The target was a dUTPase from Bacillota, an enzyme that hydrolyses dUTP and so helps keep uracil out of DNA. The site was a helical surface formed by residues near both ends of the chain shown, rich in charged and polar side chains.

Target sequence: MNWNELFQMQQRLDQRIQAEHGLEDADLFSKKVLALLVELGELANETRCFKFWSLKPAKEQQVILEEYVDGLHFILSLGLEKSLYYQGALGVENGPVDTTEQFQNVFSSVHLFQESPTQAHYEQLFTAFLQLGITLGFTELEIQEAYYKKNEVNHQRQEEGY

Starting nanobody (VHH): EVQLVESGGGLVQAGGSLRLSCAASGRTSGTFGMGWFRQAPGKERTFVARIWWRYGITYYADSVKGRFTISRDNAKNTVYLQMNSLKPEDTAIYYCAALVLDGGGTIYDYWGQGTQVTVSS

The two are predicted to dock like this:
């Protein structure tokens, strides 16, 4: 997958949001980290993977995919905030791993990146998030198409003042 | 709803070129992108290329990268697929599809009927 295009798309959306809210010079890193943590929690809730006390099924795959790309938005935006880009150095494992464990790996990677925002820690975060996507049953094509749709919705919300 | 009509298919020798067109009509206001897919005999439909309206960002399948170019004429609501250096493996029915903002998932919501491309060796 060509991730460079998604970084370019996210950069233009971020610049638009910052310009329209007067935030061009603001340091938004800590706020973006919190936003990512919130989106990860919402995604976990949709999967219900940790709810051992409940028999309710997970939400439909489309709902889960939409929450996943909300998280991807902040993964990309955090990289842009620190001028870091995904290069694919670590690779992802083929096939699913334990969902609850992979969520915990992503949360740990967010913490590590917040404490020390290096290229290596960004690669770990992005790779862990992609591995989560594979574990949830998404292809790269599905993720990219969902991102394009979400990015377009976000642009239109800015145009309409939502 | 969006109606999509493909044209420009045909028979061409290997190494040749074709240009496919996809004209969109109807309620096009919610369309934010269009793409091309292809289906070879006995195979599943596979992604070829797409273009996103807002910035003209394009994406290509590895099998066609460098040989095919997707573009849009905004004035005509038409998307083109310029296919160069054609190979027998490019023989397929080519389908145009639209991405719309009407909710739901990431699946292309509207499809054309397809146009046949045959590349002879």
């Amino acid at each position: 997958m060509n991730w460079n295009e998604l970084f370019q798309m996210q950069q233009r959306l971020d610049q638009r949001i910052q310009a329209e809210h007067g935030l061009e010079d603001a340091d938004l890193f800590s706020k973006k980290v919190l936003a990512l943590l919130v989106e990860l929690g919402e995604l976990a809730n949709e999967t219900r993977c940790f709810k051992f006390w409940s028999l309710k099924p997970a939400k439909e795959q489309q709902v889960i995919l939409e929450e996943y790309v909300d998280g991807l938005h902040f993964i990309l935006s955090l990289g842009l905030e620190k001028s870091l880009y995904y290069q694919g150095a670590l690779g992802v494992e083929n096939g699913p791993v334990d969902t609850t464990e992979q969520f915990q790996n992503v949360f740990s990677s967010v913490h590590l990146f917040q404490e020390s925002p290096t290229q290596a820690h960004y690669e770990q975060l992005f790779t862990a998030f992609l591995q989560l996507g594979i574990t949830l049953g998404f292809t790269e094509l599905e993720i990219q198409e969902a991102y394009y749709k979400k990015n377009e919705v976000n642009h239109q919300r800015q145009e309409e003042g939502y | 709803e969006v109606q999509l009509v493909e044209s420009g298919g045909g028979l061409v020798q290997a190494g040749g070129s074709l240009r496919l067109s996809c004209a969109a009509s109807g309620r096009t206001s919610g369309t934010f992108g269009m793409g091309w897919f292809r289906q070879a005999p006995g195979k599943e439909r596979t992604f070829v290329a797409r273009i996103w309206w807002r910035y003209g960002i394009t994406y290509y399948a590895d099998s066609v990268k460098g040989r095919f170019t997707i573009s849009r004429d905004n004035a005509k609501n038409t998307v083109y697929l310029q296919m160069n250096s054609l190979k027998p493996e490019d023989t397929a029915i080519y389908y145009c599809a639209a991405l719309v903002l009407d909710g739901g998932g990431t699946i292309y919501d509207y499809w054309g009927q397809g146009t046949q491309v045959t590349v002879s060796s």

All structures and outcomes here were model predictions, and none was checked at the bench. Residues are numbered sequentially along each chain, without an antibody numbering scheme. Mutations were always in the nanobody, and each design was built on and compared with the current lead, initially the starting sequence.

## Design 1: positions 55 and 106

Think of Y to E at position 55, with T to K at position 106, as a predicted downgrade to binding. In CDR2, Y55 had rested against target R12 and H155, while T106 in CDR3 had touched target L65 and A146. The mutant could not be placed reliably. Either new charge might have disturbed this packing, but their effects could not be separated.

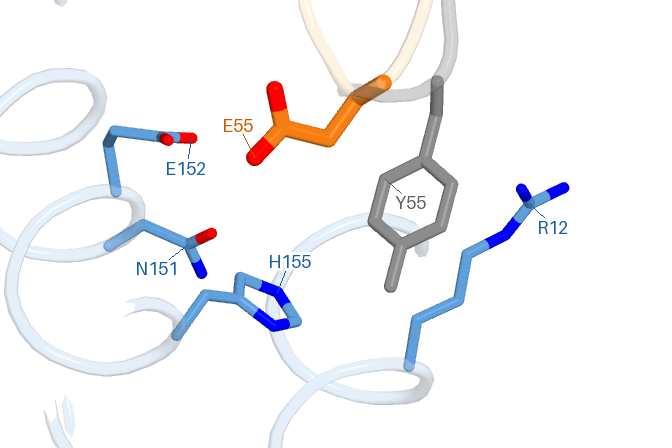
Y to E at position 55 near target R12, N151, E152 and H155, overlaid on the earlier pose, with the old side chain gray, the new one orange and target residues blue. The close-ups each come from a single predicted structure, whose polar contacts are dashed; the discussion ignores those that don't recur across predictions.

## Design 2: position 101

Honestly, the L to G mutant at position 101 looked like a step backward in the model. This CDR3 leucine had lain against target E152 and Q156, and without it no convincing pose emerged. Glycine removes the side chain and loosens the backbone, and either could have mattered.

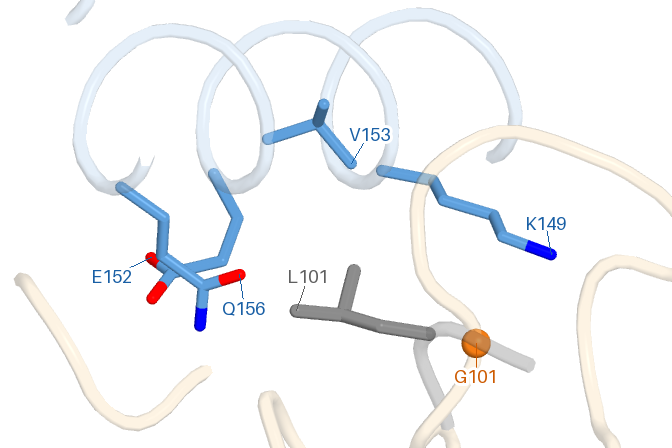
L to G at position 101, with target K149, E152, V153 and Q156.

## Design 3: position 54

With R to K at position 54, predicted binding underperformed the current lead. R54 in CDR2 had formed salt bridges with target E152 and E159 and leaned on H155, despite the like charge of target R16 nearby. Lysine kept the charge, yet the pose became uncertain, suggesting that arginine's reach and broad guanidinium group mattered.

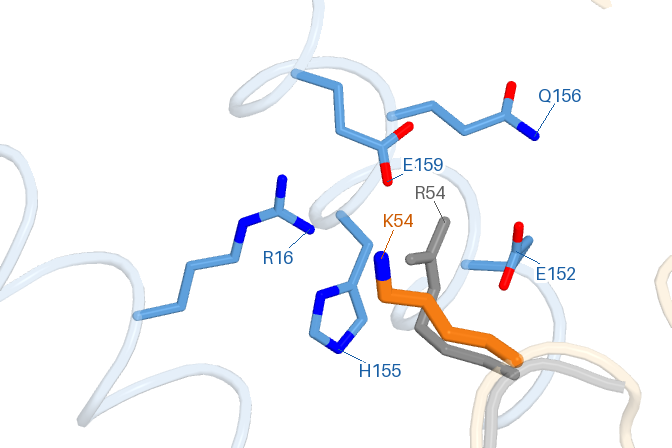
R to K at position 54, overlaid on the earlier pose, with target R16, E152, H155 and E159.

## Design 4: positions 54 and 57

R to S at position 54, together with I to G at position 57, amounted to a downgrade in computed binding. Serine could not replace the arginine's salt bridges, and glycine had nothing to put against target E5 and M9, where I57 had sat in CDR2. No dependable pose resulted, and either loss could have been responsible.

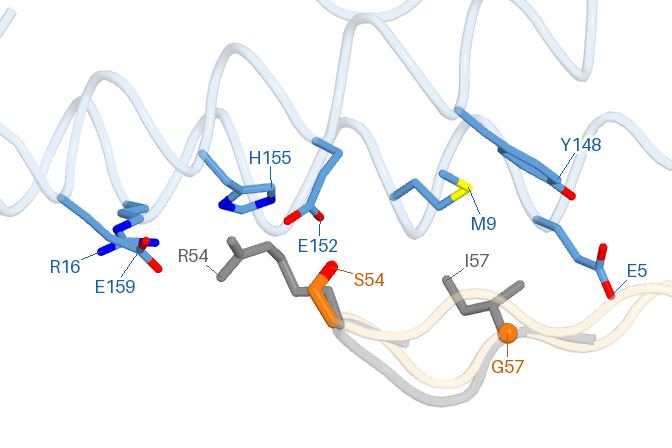
R to S at position 54 and I to G at position 57, overlaid on the earlier pose, with target E5, M9, E152 and E159.

## Design 5: position 55

The Y to I mutant at position 55 looked like a step back for predicted binding. The model could not settle on a complex. Like glutamate earlier, isoleucine lacked the flat ring that had lain against target R12 and H155, so hydrophobicity alone was probably not enough.

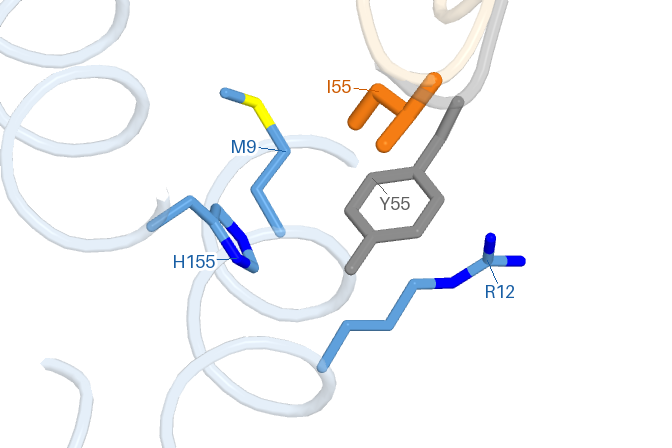
Y to I at position 55, overlaid on the earlier pose, with target M9, R12 and H155.

## Design 6: position 104

With G to S at position 104, modelled binding far outperformed the current lead. This CDR3 residue only grazed the target, at Q62 and K149 as glycine and at Q156 as serine, so its own contacts did not explain the gain.

The pose shifted, however. Binder Y55 gained packing on target M9 and a hydrogen bond to H155, and binder I57 reached target Y148. Binder R50 lost its packing on target Y148, and binder W52 left target M9 and N151. Serine may have restricted the loop in a way that favored this arrangement. The design became the current lead.

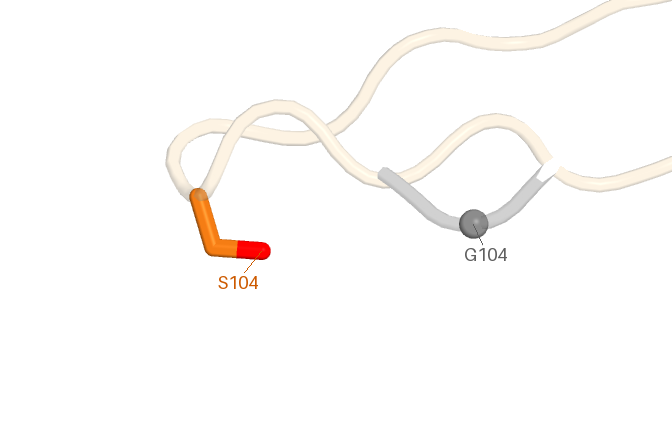
G to S at position 104, with the old binder overlaid on the new pose and no target residue close enough to draw.

## Design 7: positions 52 and 57

Think of W to Y at position 52, with I to L at position 57, as a predicted upgrade. In CDR2, Y52 kept the tryptophan's packing on target E145 and Y148 and added a hydrogen bond to E145, a natural partner for a phenolic hydroxyl. L57 stayed on target E5 and Y148 but lost M9.

Target Y148 also picked up packing from binder F32 and a backbone hydrogen bond involving binder R54, while losing binder Y59. The new bond to E145 was a plausible contributor, but neither mutation was tested alone. Both were carried forward.

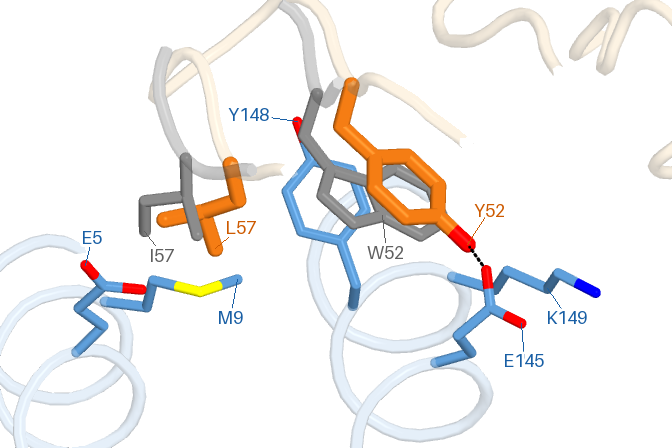
W to Y at position 52 and I to L at position 57, with target E5, M9, E145 and Y148.

## Design 8: positions 54 and 107

Honestly, R to E at position 54, with I to M at position 107, looked like a big step backward in the prediction. No credible pose remained. Glutamate put a negative charge where arginine had paired with target E152, making repulsion a likely cause. Methionine may also have disturbed the packing of I107, in CDR3, on target K149 and V153.

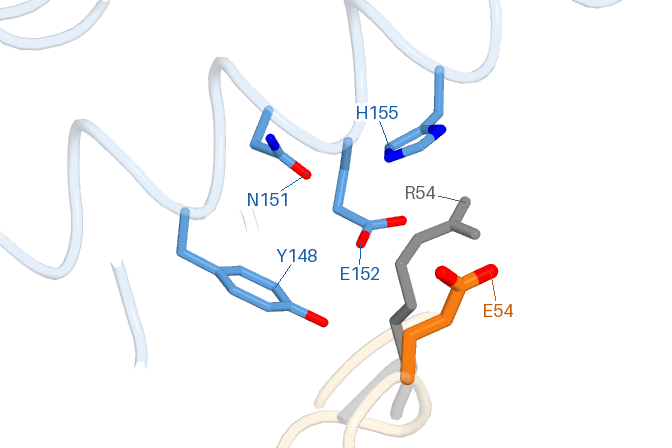
R to E at position 54, with target Y148, N151, E152 and H155.

## Design 9: positions 52 and 105

With Y to V at position 52 and G to Q at position 105, computed binding fell far below the current lead. The complex could not be modelled with confidence. Valine lacked the ring that had packed on target E145 and Y148, and the hydroxyl that had bonded to E145. Glutamine added bulk in CDR3, where G105 had made a backbone hydrogen bond to target Q156. Either could have done the damage.

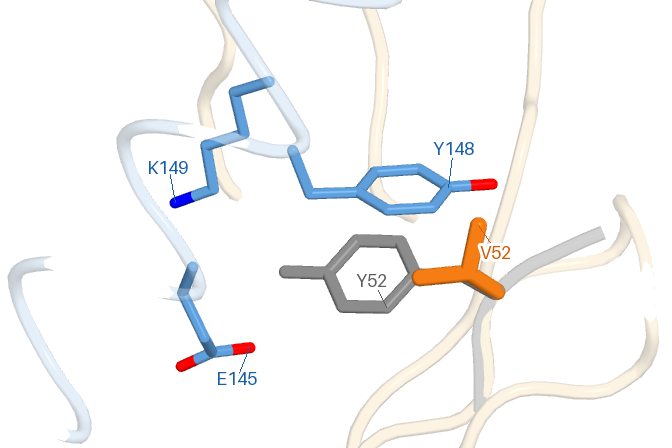
Y to V at position 52, overlaid on the earlier pose, with target E145, Y148 and K149.

## Design 10: positions 50 and 57

R to N at position 50, with L to H at position 57, was a major predicted downgrade. R50 in CDR2 had formed a salt bridge with target E145, which short, neutral asparagine could not reproduce. Histidine brought a polar ring to where leucine had packed on target E5 and Y148. The pose was unresolved, as was each mutation's share of the loss.

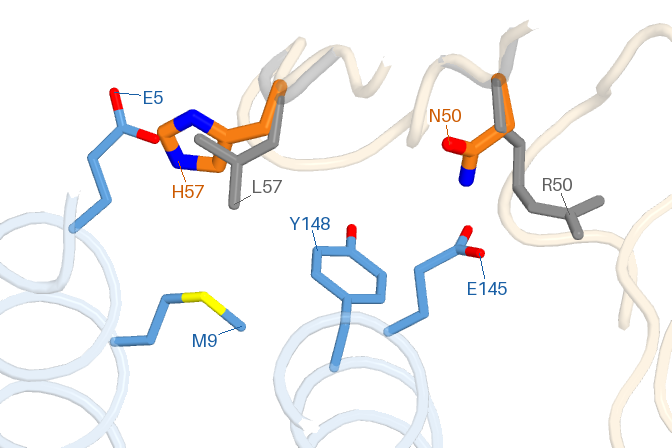
R to N at position 50 and L to H at position 57, overlaid on the earlier pose, with target E5, M9, E145 and Y148.

## Design 11: positions 52 and 59

The mutant with Y to V at position 52 and Y to R at position 59 looked like a long step backward in the model. Y59 in CDR2 had packed on target L141, Q144 and E145 and hydrogen-bonded to Q144. Arginine might have paired with E145, but no trustworthy pose appeared. Valine at 52 had now featured in two poor designs, which cast suspicion on it without isolating it.

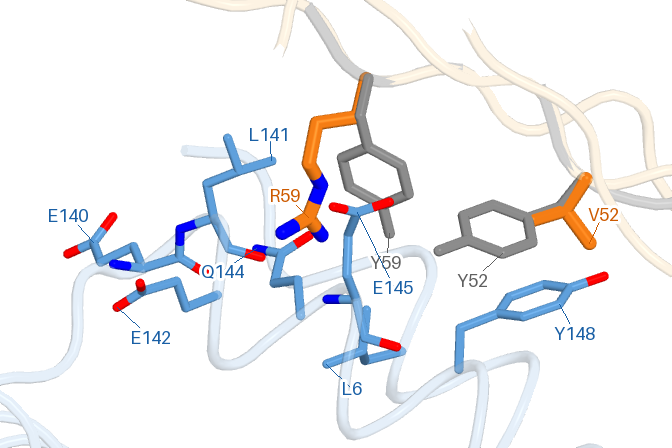
Y to V at position 52 and Y to R at position 59, overlaid on the earlier pose, with target L141, Q144, E145 and Y148.

## Design 12: position 105

With G to L at position 105, predicted binding badly underperformed the current lead. Leucine made no consistent target contact, and the backbone hydrogen bonds to target Q156 from both this position and binder D102 disappeared. Binder Y59 also lost its bond to target Q144, and new packing on target M1 and M9 did not compensate. As with glutamine, a bulky side chain may have been incompatible with the loop's shape.

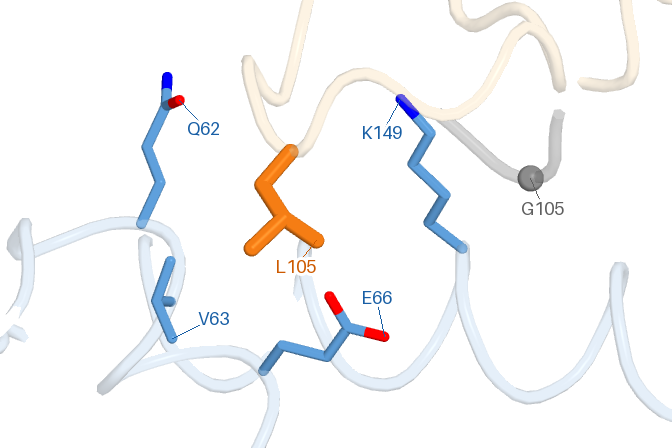
G to L at position 105, with the old binder overlaid on the new pose, near target Q62, V63, E66 and K149.

## Design 13: position 57

Think of L to Y at position 57 as a downgrade in modelled binding. Tyrosine kept target E5 and Y148 and added M9, but binder Y59 lost both its packing and its hydrogen bond at target Q144. The larger ring may have gained contact at its neighbor's expense.

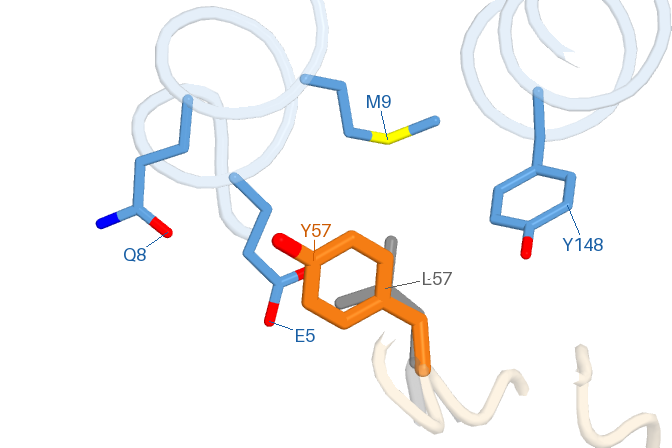
L to Y at position 57, with target E5, Q8, M9 and Y148.

## Design 14: position 102

Honestly, the D to E mutant at position 102 looked like a large step back in the prediction. D102 in CDR3 had made a backbone hydrogen bond to target Q156, whereas glutamate held no lasting contact. The pose shifted, and binder Y52 lost its hydrogen bond and packing at target E145. Gains such as a salt bridge from binder R54 to target E159 did not make up for it. Perhaps the shorter aspartate had helped shape the loop.

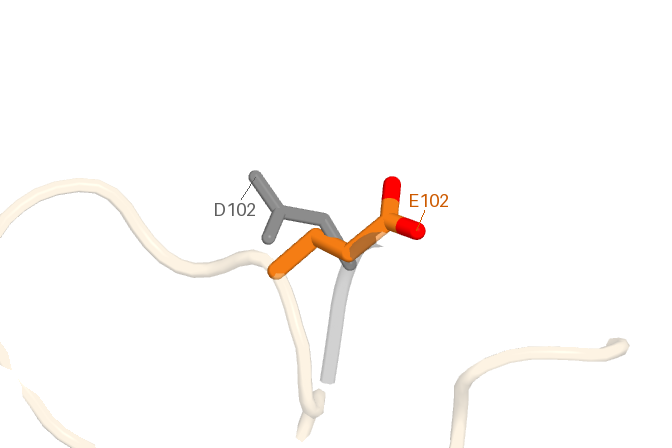
D to E at position 102, with the old binder overlaid on the new pose and no target residue close enough to draw.

## Design 15: position 59

With Y to V at position 59, predicted binding outperformed the current lead. Valine gave up target L141 and the hydrogen bond to Q144, but kept packing on Q144 and E145 and added Y148. Binder F47 reached target E145 and binder L57 regained target M9, although binder F32 and R54 lost their contacts with target Y148. A compact side chain may have let this face seat more closely, and the Q144 hydrogen bond was evidently dispensable. The mutation was kept.

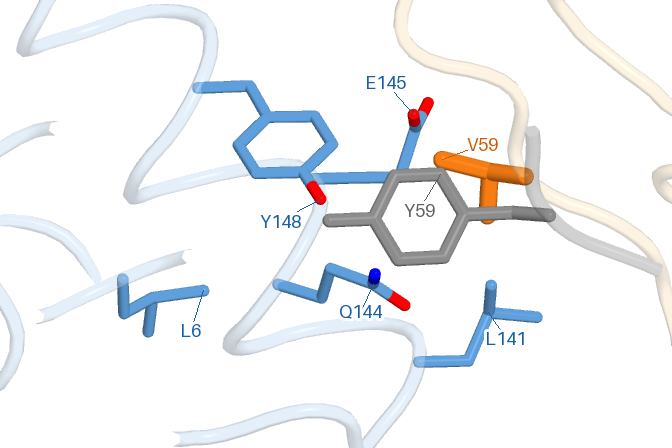
Y to V at position 59, with target L141, Q144, E145 and Y148.

## What the predictions favored

Design 15 was the best overall, with a confidently modelled interface and predicted binding far better than the start. It carried G to S at position 104, W to Y at position 52, I to L at position 57 and Y to V at position 59.

Final sequence: EVQLVESGGGLVQAGGSLRLSCAASGRTSGTFGMGWFRQAPGKERTFVARIYWRYGLTVYADSVKGRFTISRDNAKNTVYLQMNSLKPEDTAIYYCAALVLDGSGTIYDYWGQGTQVTVSS

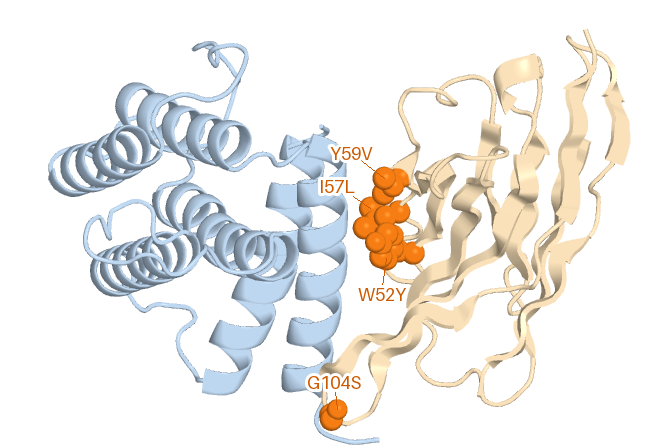
The whole final complex, with the target pale blue, the binder pale orange and side chains that differ from the start as orange spheres.

The predictions favored a CDR2 that met the target's glutamates with R50 and Y52 at E145, and with R54 at E152 and E159. The support was clearest for R54, since positions 50 and 52 changed only in pairs. They also favored an aromatic ring at binder 55 against target M9 and R12, and modest aliphatic side chains at binder 57 and 59 around target Y148. Binder F32 and F47, never varied, added packing at the target's K149 and L141, respectively.

In CDR3, the preferred arrangement had L101 and I107 against the target's K149 to Q156 stretch, with D102, S104 and G105 apparently supporting the loop's shape. The predictions argued against replacing R54, even with lysine, stripping the side chain from position 101, lengthening D102, or adding bulk at position 57 or 105.